A leucine followed by a proline, in a loop beside a short helix, gave this site on the histidine triad (HIT) protein its character. Together with nearby isoleucines, the pair offered a nonpolar surface bordered by glutamines and an aspartate.

Target sequence: MLDCIFCQIIQGQLPCARIYEDDRVLSFLDINPVARGHALVVPKRHYSTLFHIPPEDLEACIVAAKRVGAAVFKGVGASGLNVLQNNYRAAGQLIDHFHLHLIPRHAHDGFFTAWPGKPYPTGELDRILRKILPEV

Starting minibinder, 81 residues: QTLFDLARELSAGFSEKFQKKMMRLAYLIQFLEAKGKTYKEIRALMEAFLKRFGVTDPKHVKAARELFEKAYKAHEEAEAQ

A model of the two together, with the target as the first chain:
């Protein structure tokens, strides 16, 4: 979409700190990073979510994320890396253009604290699985 | 309050087209600050930015100028501490 901020960056209408570019993908630094070196990988064509992006562009994005992620990891001396992709506002997607976050991590950096996991009640695992399988 | 939240608030009563222009202005301000431009330098470029993004309606210009002024004042207060 011509009005999307990422589309504007891709078309050169807004500047970016470019890391990598090919025919399908652009990668640049997030200007509101959660950690030094927080990068984005976006398809050049506009797709809203994981469920809208076609396989060839999705594959190009994840391959670019491997290349850029390695460069970010080494370049900032990270101890870990998150690859994060949010779909819809309920999961924290603020820009309606598919993008992978590459977030460098360091021990005790205070991000993504303990996940609040708990075991399923008896029978619930099978019940949930039975709901999911027909949709695969 | 982020600069994008402020841009959204200042443009909420206007067309979607103008709201998107305000978001682009907010992005540009934040990018230039990240590149080492001072808010004084960014504010001095305000008329050029408005022209570049086709912000000409007086009501739109007023809202956009308020975005720049509030971004500048917020930055100036943070620097004073």
């Amino acid at each position: 979409m011509l009005d999307c901020i990422f589309c504007q960056i891709i078309q050169g209408q807004l500047p970016c700190a470019r890391i990598y570019e090919d025919d399908r993908v652009l990668s640049f630094l997030d200007i509101n990073p959660v950690a030094r070196g927080h990068a984005l990988v976006v398809p050049k064509r506009h797709y809203s979510t994981l469920f809208h992006i076609p396989p060839e562009d999705l594959e190009a994005c994840i391959v670019a994320a491997k290349r850029v992620g390695a460069a970010v990891f080494k370049g900032v001396g990270a101890s870990g890396l998150n690859v994060l992709q949010n779909n819809y506002r309920a999961a924290g997607q603020l820009i309606d253009h598919f993008h992978l976050h590459l977030i460098p991590r360091h021990a005790h950096d205070g991000f993504f604290t303990a996940w609040p996991g708990k075991p399923y009640p008896t029978g619930e695992l099978d019940r949930i699985l039975r709901k999911i399988l027909p949709e695969v | 309050q982020t600069l994008f939240d402020l841009a959204r608030e200042l443009s909420a009563g206007f067309s979607e087209k103008f709201q998107k222009k305000m978001m682009r202005l907010a992005y540009l301000i934040q990018f230039l600050e990240a590149k080492g431009k001072t808010y004084k330098e960014i504010r001095a470029l305000m008329e050029a930015f408005l022209k570049r993004f086709g912000v000409t309606d007086p009501k739109h210009v007023k809202a956009a100028r308020e975005l720049f002024e509030k971004a500048y004042k917020a930055h100036e207060e943070a620097e004073a501490q």

All structures and effects on binding were computed by a predictive model; none was measured.

In the starting design, binder helix 2 supplied most contacts. Its K20 and R24 formed salt bridges with target D3, while its Y27, L28 and F31 gathered around target P15. From helix 3, R52 and F53 reached target Q13 and L14, respectively. Each design was compared with the parent sequence, the best one up to that point.

## Design 1: F4K, R24M, R52K

With F4K, R24M and R52K, predicted affinity increased greatly. M24 gave up the salt bridge but lay against target D3, C4, I5, Q8 and L14, suggesting that this patch suited nonpolar packing. Binder K4 only grazed the target, and K52 lost the hydrogen bond to the target Q13 backbone. The contributions could not be separated, and all three edits entered the parent sequence.

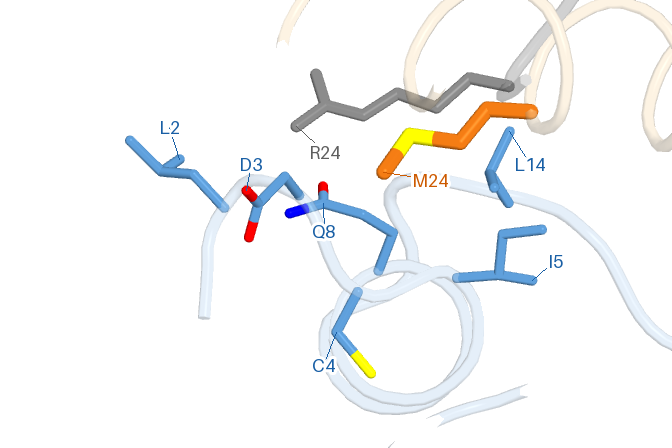
R24M beside target D3, I5, Q8 and L14, with the old side chain gray, the new one orange and target residues blue. In every panel, a dashed line is a polar contact in that particular model; the text counts only contacts that most of the models share.

## Design 2: K4F, Q30W

The pair K4F and Q30W was predicted to be deleterious. Tryptophan rested on target I31 and N32 but lacked the hydrogen bonds that glutamine had made to both, a plausible cost. Binder position 4 remained peripheral.

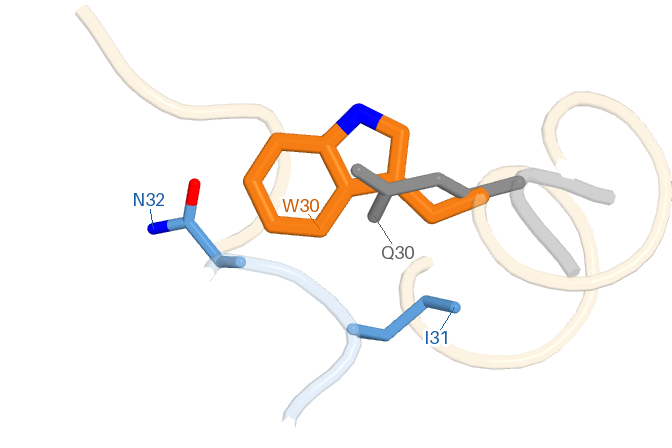
Q30W with target I31 and N32.

## Design 3: M24F, K52L

M24F with K52L gave a much poorer predicted binder. The complex could not be modelled reliably, so no contacts showed whether the larger ring or the loss of a polar side chain near target Q13 was responsible.

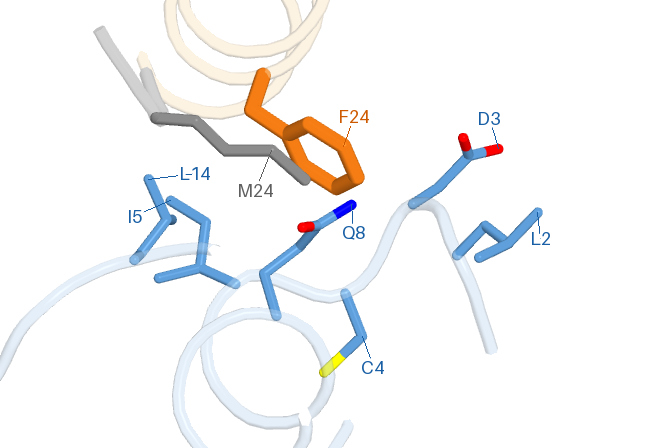
M24F near target D3, I5, Q8 and L14.

## Design 4: Y27N, K52L

Y27N and K52L were predicted to be highly damaging, and the binding geometry was uncertain. Tyrosine had touched target I9, L14 and I31 while hydrogen bonding to the P15 backbone. Asparagine was probably too short to do both, although K52L may also have contributed.

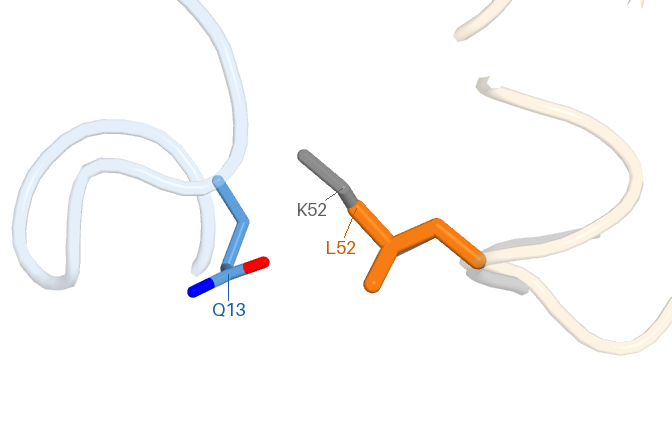
K52L near target Q13, with the variant overlaid on the earlier design's pose.

## Design 5: K20Y, F49L

After K20Y and F49L, predicted affinity decreased sharply. Y20 gained hydrogen bonds to the backbone of target L2 and C4, but binder M24 lost target D3 and C4, and L49 did not keep phenylalanine's hold on target L14. The new contacts apparently failed to repay the lost packing.

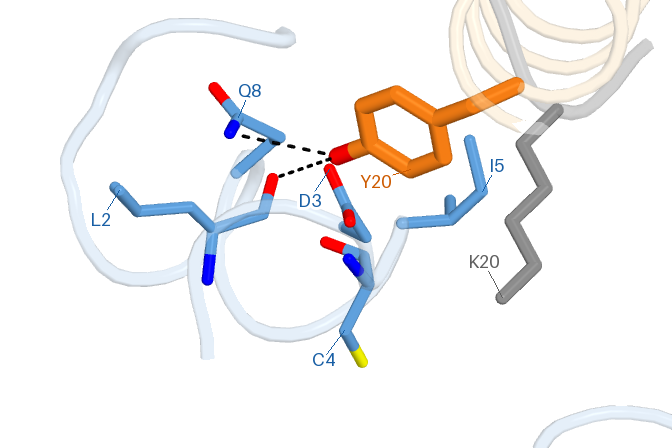
K20Y with target L2, D3, C4, I5 and Q8.

## Design 6: M24Y, Y27I, A34M

Combining M24Y, Y27I and A34M was predicted to be strongly deleterious. No dependable arrangement emerged to explain this. Isoleucine could not supply tyrosine's side-chain hydrogen bond to target P15, but added bulk at the other two positions was also a possible cause.

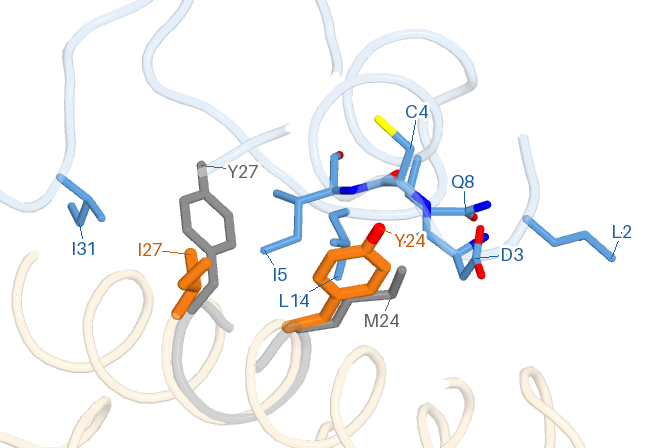
M24Y and Y27I superimposed on the earlier design's pose, near target I5, Q8, L14 and I31.

## Design 7: F31S, F49I

A far poorer predicted binder resulted from F31S and F49I. Serine kept contact with target P15 but not C16, and binder positions 24 and 49 both lost target L14. Removing two rings probably left the nonpolar loop less well covered.

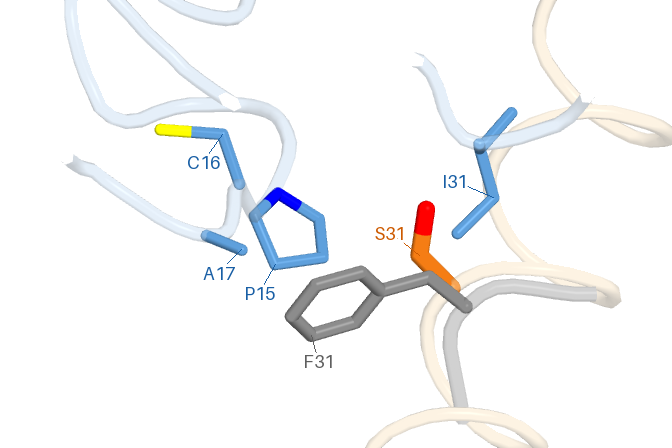
F31S beside target P15, C16, A17 and I31.

## Design 8: A34E, K52M

A34E and K52M decreased predicted affinity steeply, leaving the binder's placement unresolved. A carboxylate near target I31 or a nonpolar side chain near target Q13 could each have been a mismatch, but neither was tested alone.

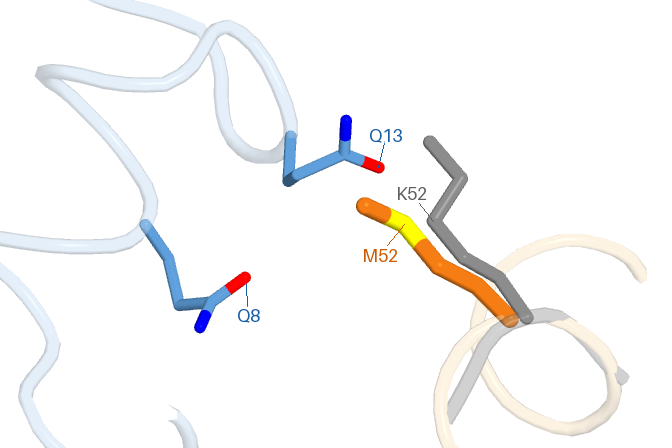
K52M near target Q8 and Q13, with the variant set onto the earlier design's pose.

## Design 9: M24V, F49W

M24V together with F49W was predicted to be very damaging. The short, branched valine retained target Q8 and L14 but no longer reached D3, C4 or I5. Tryptophan, despite its size, made no lasting target contact, so a bigger ring did not replace binder F49 here.

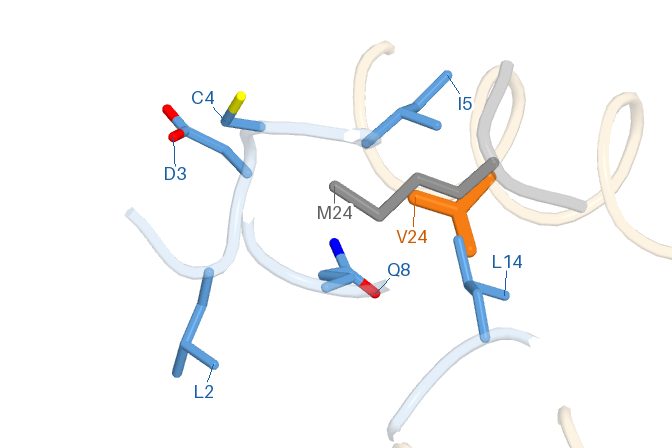
M24V with target D3, C4, I5, Q8 and L14.

## Design 10: M24L, Q30M

Predicted affinity decreased with M24L and Q30M. Leucine preserved packing on target I5, Q8 and L14 but missed D3 and C4. M30 merely brushed target I31 and N32, so, as in design 2, the loss of glutamine's hydrogen bonds may have mattered.

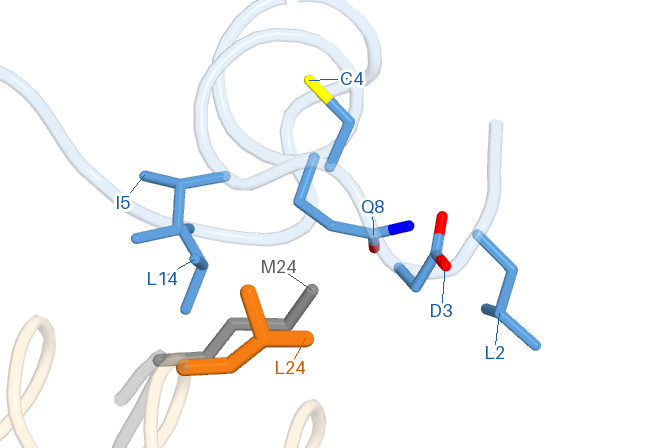
M24L beside target D3, C4, I5, Q8 and L14.

## Design 11: Y27M, Q30Y

Y27M and Q30Y produced a much poorer predicted binder, with no trustworthy model of the complex. The edits replaced side chains that had hydrogen bonded to target P15, I31 and N32, perhaps releasing binder helix 2 from both target loops.

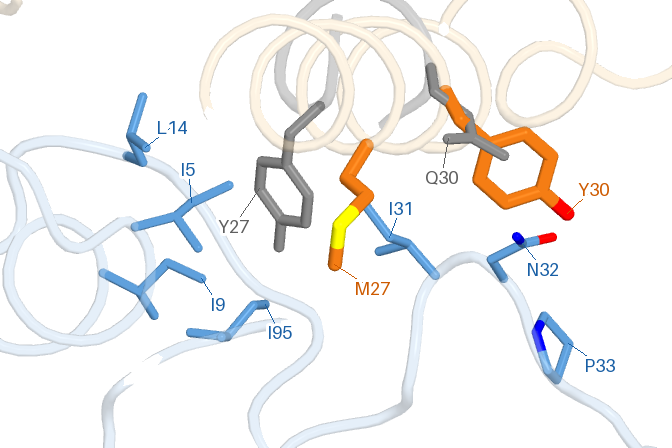
Y27M and Q30Y among target I5, I9, L14, I31 and N32.

## Design 12: K20R, Y27M, F53T

The set K20R, Y27M and F53T was predicted to be severely deleterious. New contacts could not be assigned. Arginine conserved the charge that had faced target D3, making the two lost aromatic rings the likelier explanation.

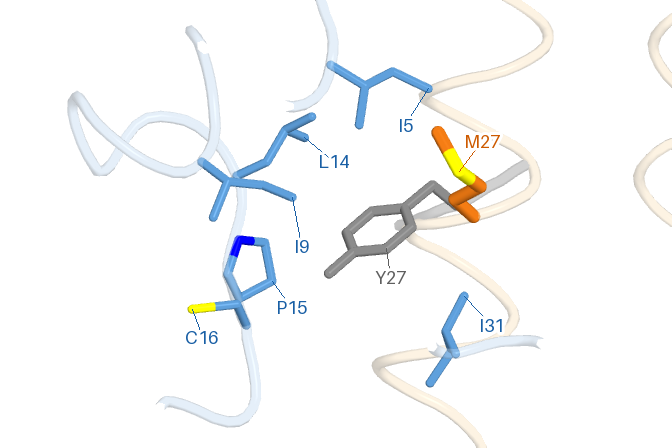
Y27M overlaid on the earlier design's pose, near target I9, L14, P15 and I31.

## Design 13: Y27F, F49L, F53N

Y27F, F49L and F53N brought a large decrease in predicted affinity and an uncertain binding mode. Phenylalanine kept the ring but lacked the hydroxyl for bonding to target P15. The hydroxyl's worth remained unclear, since the helix 3 rings that had met target L14 and Q8 were also removed.

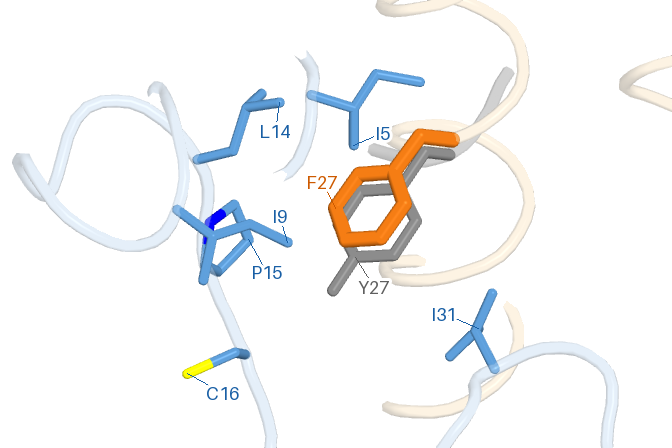
Y27F with target I5, I9, L14, P15 and I31.

## Design 14: M24F, A34Q

M24F with A34Q was predicted to be beneficial. F24 covered the same target residues as methionine, while Q34 hydrogen bonded to the backbone of target I31, a residue alanine had scarcely reached. Binder Y27 also regained target I5. Both edits joined the parent sequence, and the accommodation of F24 here cast suspicion on K52L in design 3.

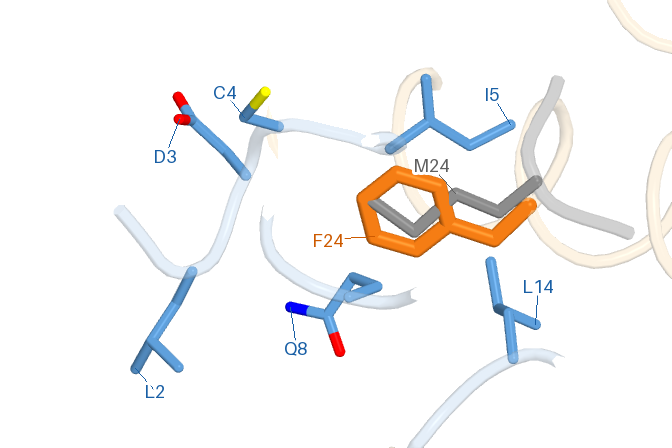
M24F against target D3, C4, I5, Q8 and L14.

## Design 15: F24K, K52R

F24K and K52R made a far poorer predicted binder. K24 hydrogen bonded to the target L2 backbone and R52 to target Q13, yet K24 lacked the ring's contacts with target C4 and I5, and binder F49 lost target L14. A charge on this partly nonpolar patch probably cost more than the hydrogen bonds returned.

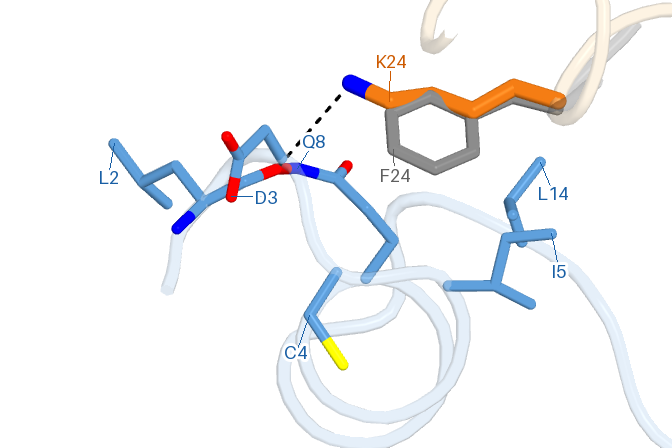
F24K near target L2, D3, I5, Q8 and L14.

## Design 16: L45E, K52R

L45E and K52R were predicted to be advantageous. Where lysine had only skimmed target Q13, arginine packed against it and hydrogen bonded to both its backbone and side chain, as the several donors of a guanidinium group allow. Binder position 45 had no persistent target contact before or after, so K52R was the more plausible contributor, though it was not isolated. Both edits were carried forward.

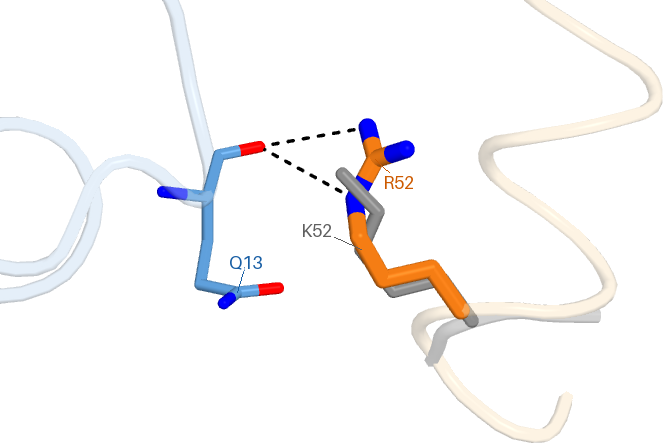
K52R with target Q13.

## Design 17: K20I, F53R

K20I and F53R were predicted to be roughly neutral. I20 still touched target D3. R53 hydrogen bonded to target Q8 and the Q13 backbone, but binder R52 lost its bonds to Q13 and binder F49 left target L14. Gains and losses seemed to cancel, and the parent sequence was retained.

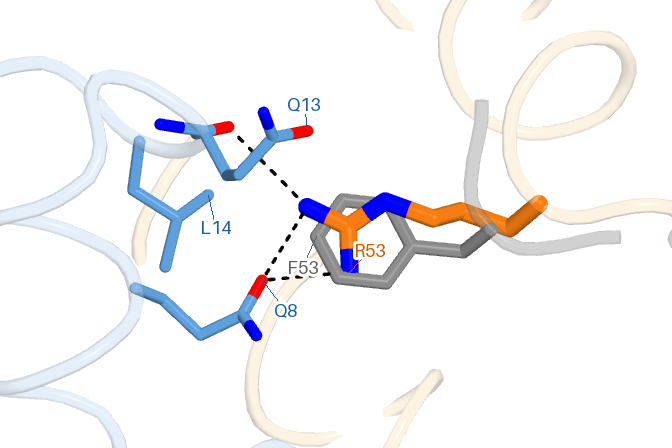
F53R beside target Q8, Q13 and L14.

## Design 18: F24L, F49V, F53S

With F24L, F49V and F53S, predicted affinity decreased greatly. L24 kept most of the ring's partners, losing target C4, whereas V49 and S53 no longer engaged the target. New contacts from binder L28 and Q30 apparently could not offset the smaller side chains.

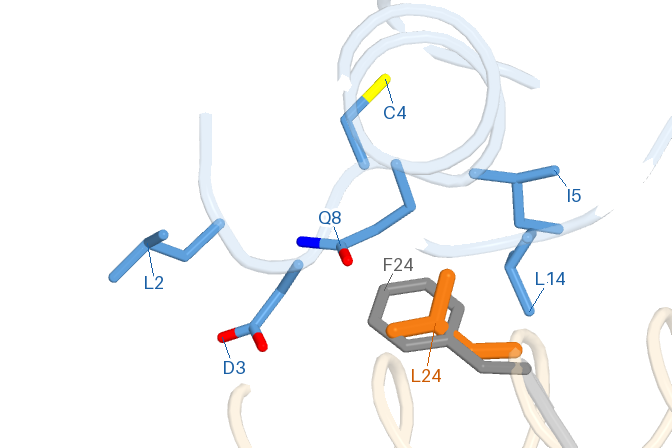
F24L with target D3, C4, I5, Q8 and L14.

## The preferred sequence and interface

Design 16 ranked highest and was a far better predicted binder than the start. It carried F4K, R24F, A34Q and L45E, with position 52 restored to arginine.

Final sequence: QTLKDLARELSAGFSEKFQKKMMFLAYLIQFLEQKGKTYKEIRAEMEAFLKRFGVTDPKHVKAARELFEKAYKAHEEAEAQ

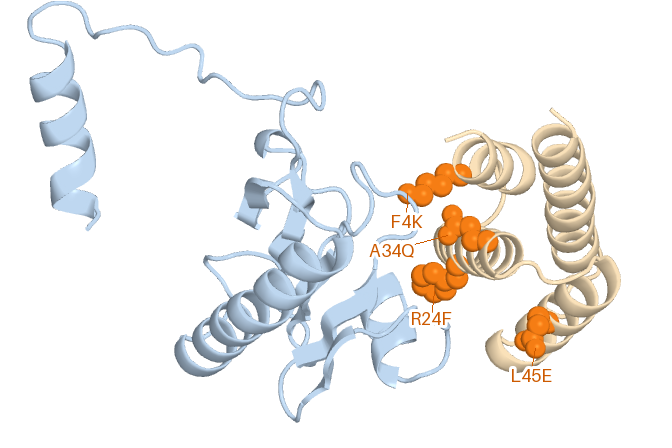
The final complex, with the target pale blue, the binder pale orange and side chains that differ from the start as orange spheres.

The predictions favored a largely aromatic face on binder helix 2. Position 24 was best served by phenylalanine or methionine, spanning target D3, C4, I5, Q8 and L14. Binder Y27 combined nonpolar packing with a hydrogen bond to the target P15 backbone, and binder F31 covered target P15, C16, A17 and I31. From helix 3, F49 met target L14 and F53 met target Q8 and Q13, although arginine at 53 was tolerated alongside K20I.

Around this face, the predictions favored polar side chains: glutamines at binder positions 30 and 34 for target N32 and the I31 backbone, and arginine at 52 for target Q13. They disfavored designs with a short or charged residue at 24, a nonpolar one at 52, a small one at 31 or 53, or any tested replacement of Y27, Q30 or F49. Because edits always came in groups, these preferences remained inferences, but hydrogen bonds gained at the expense of central packing repeatedly failed to increase predicted affinity.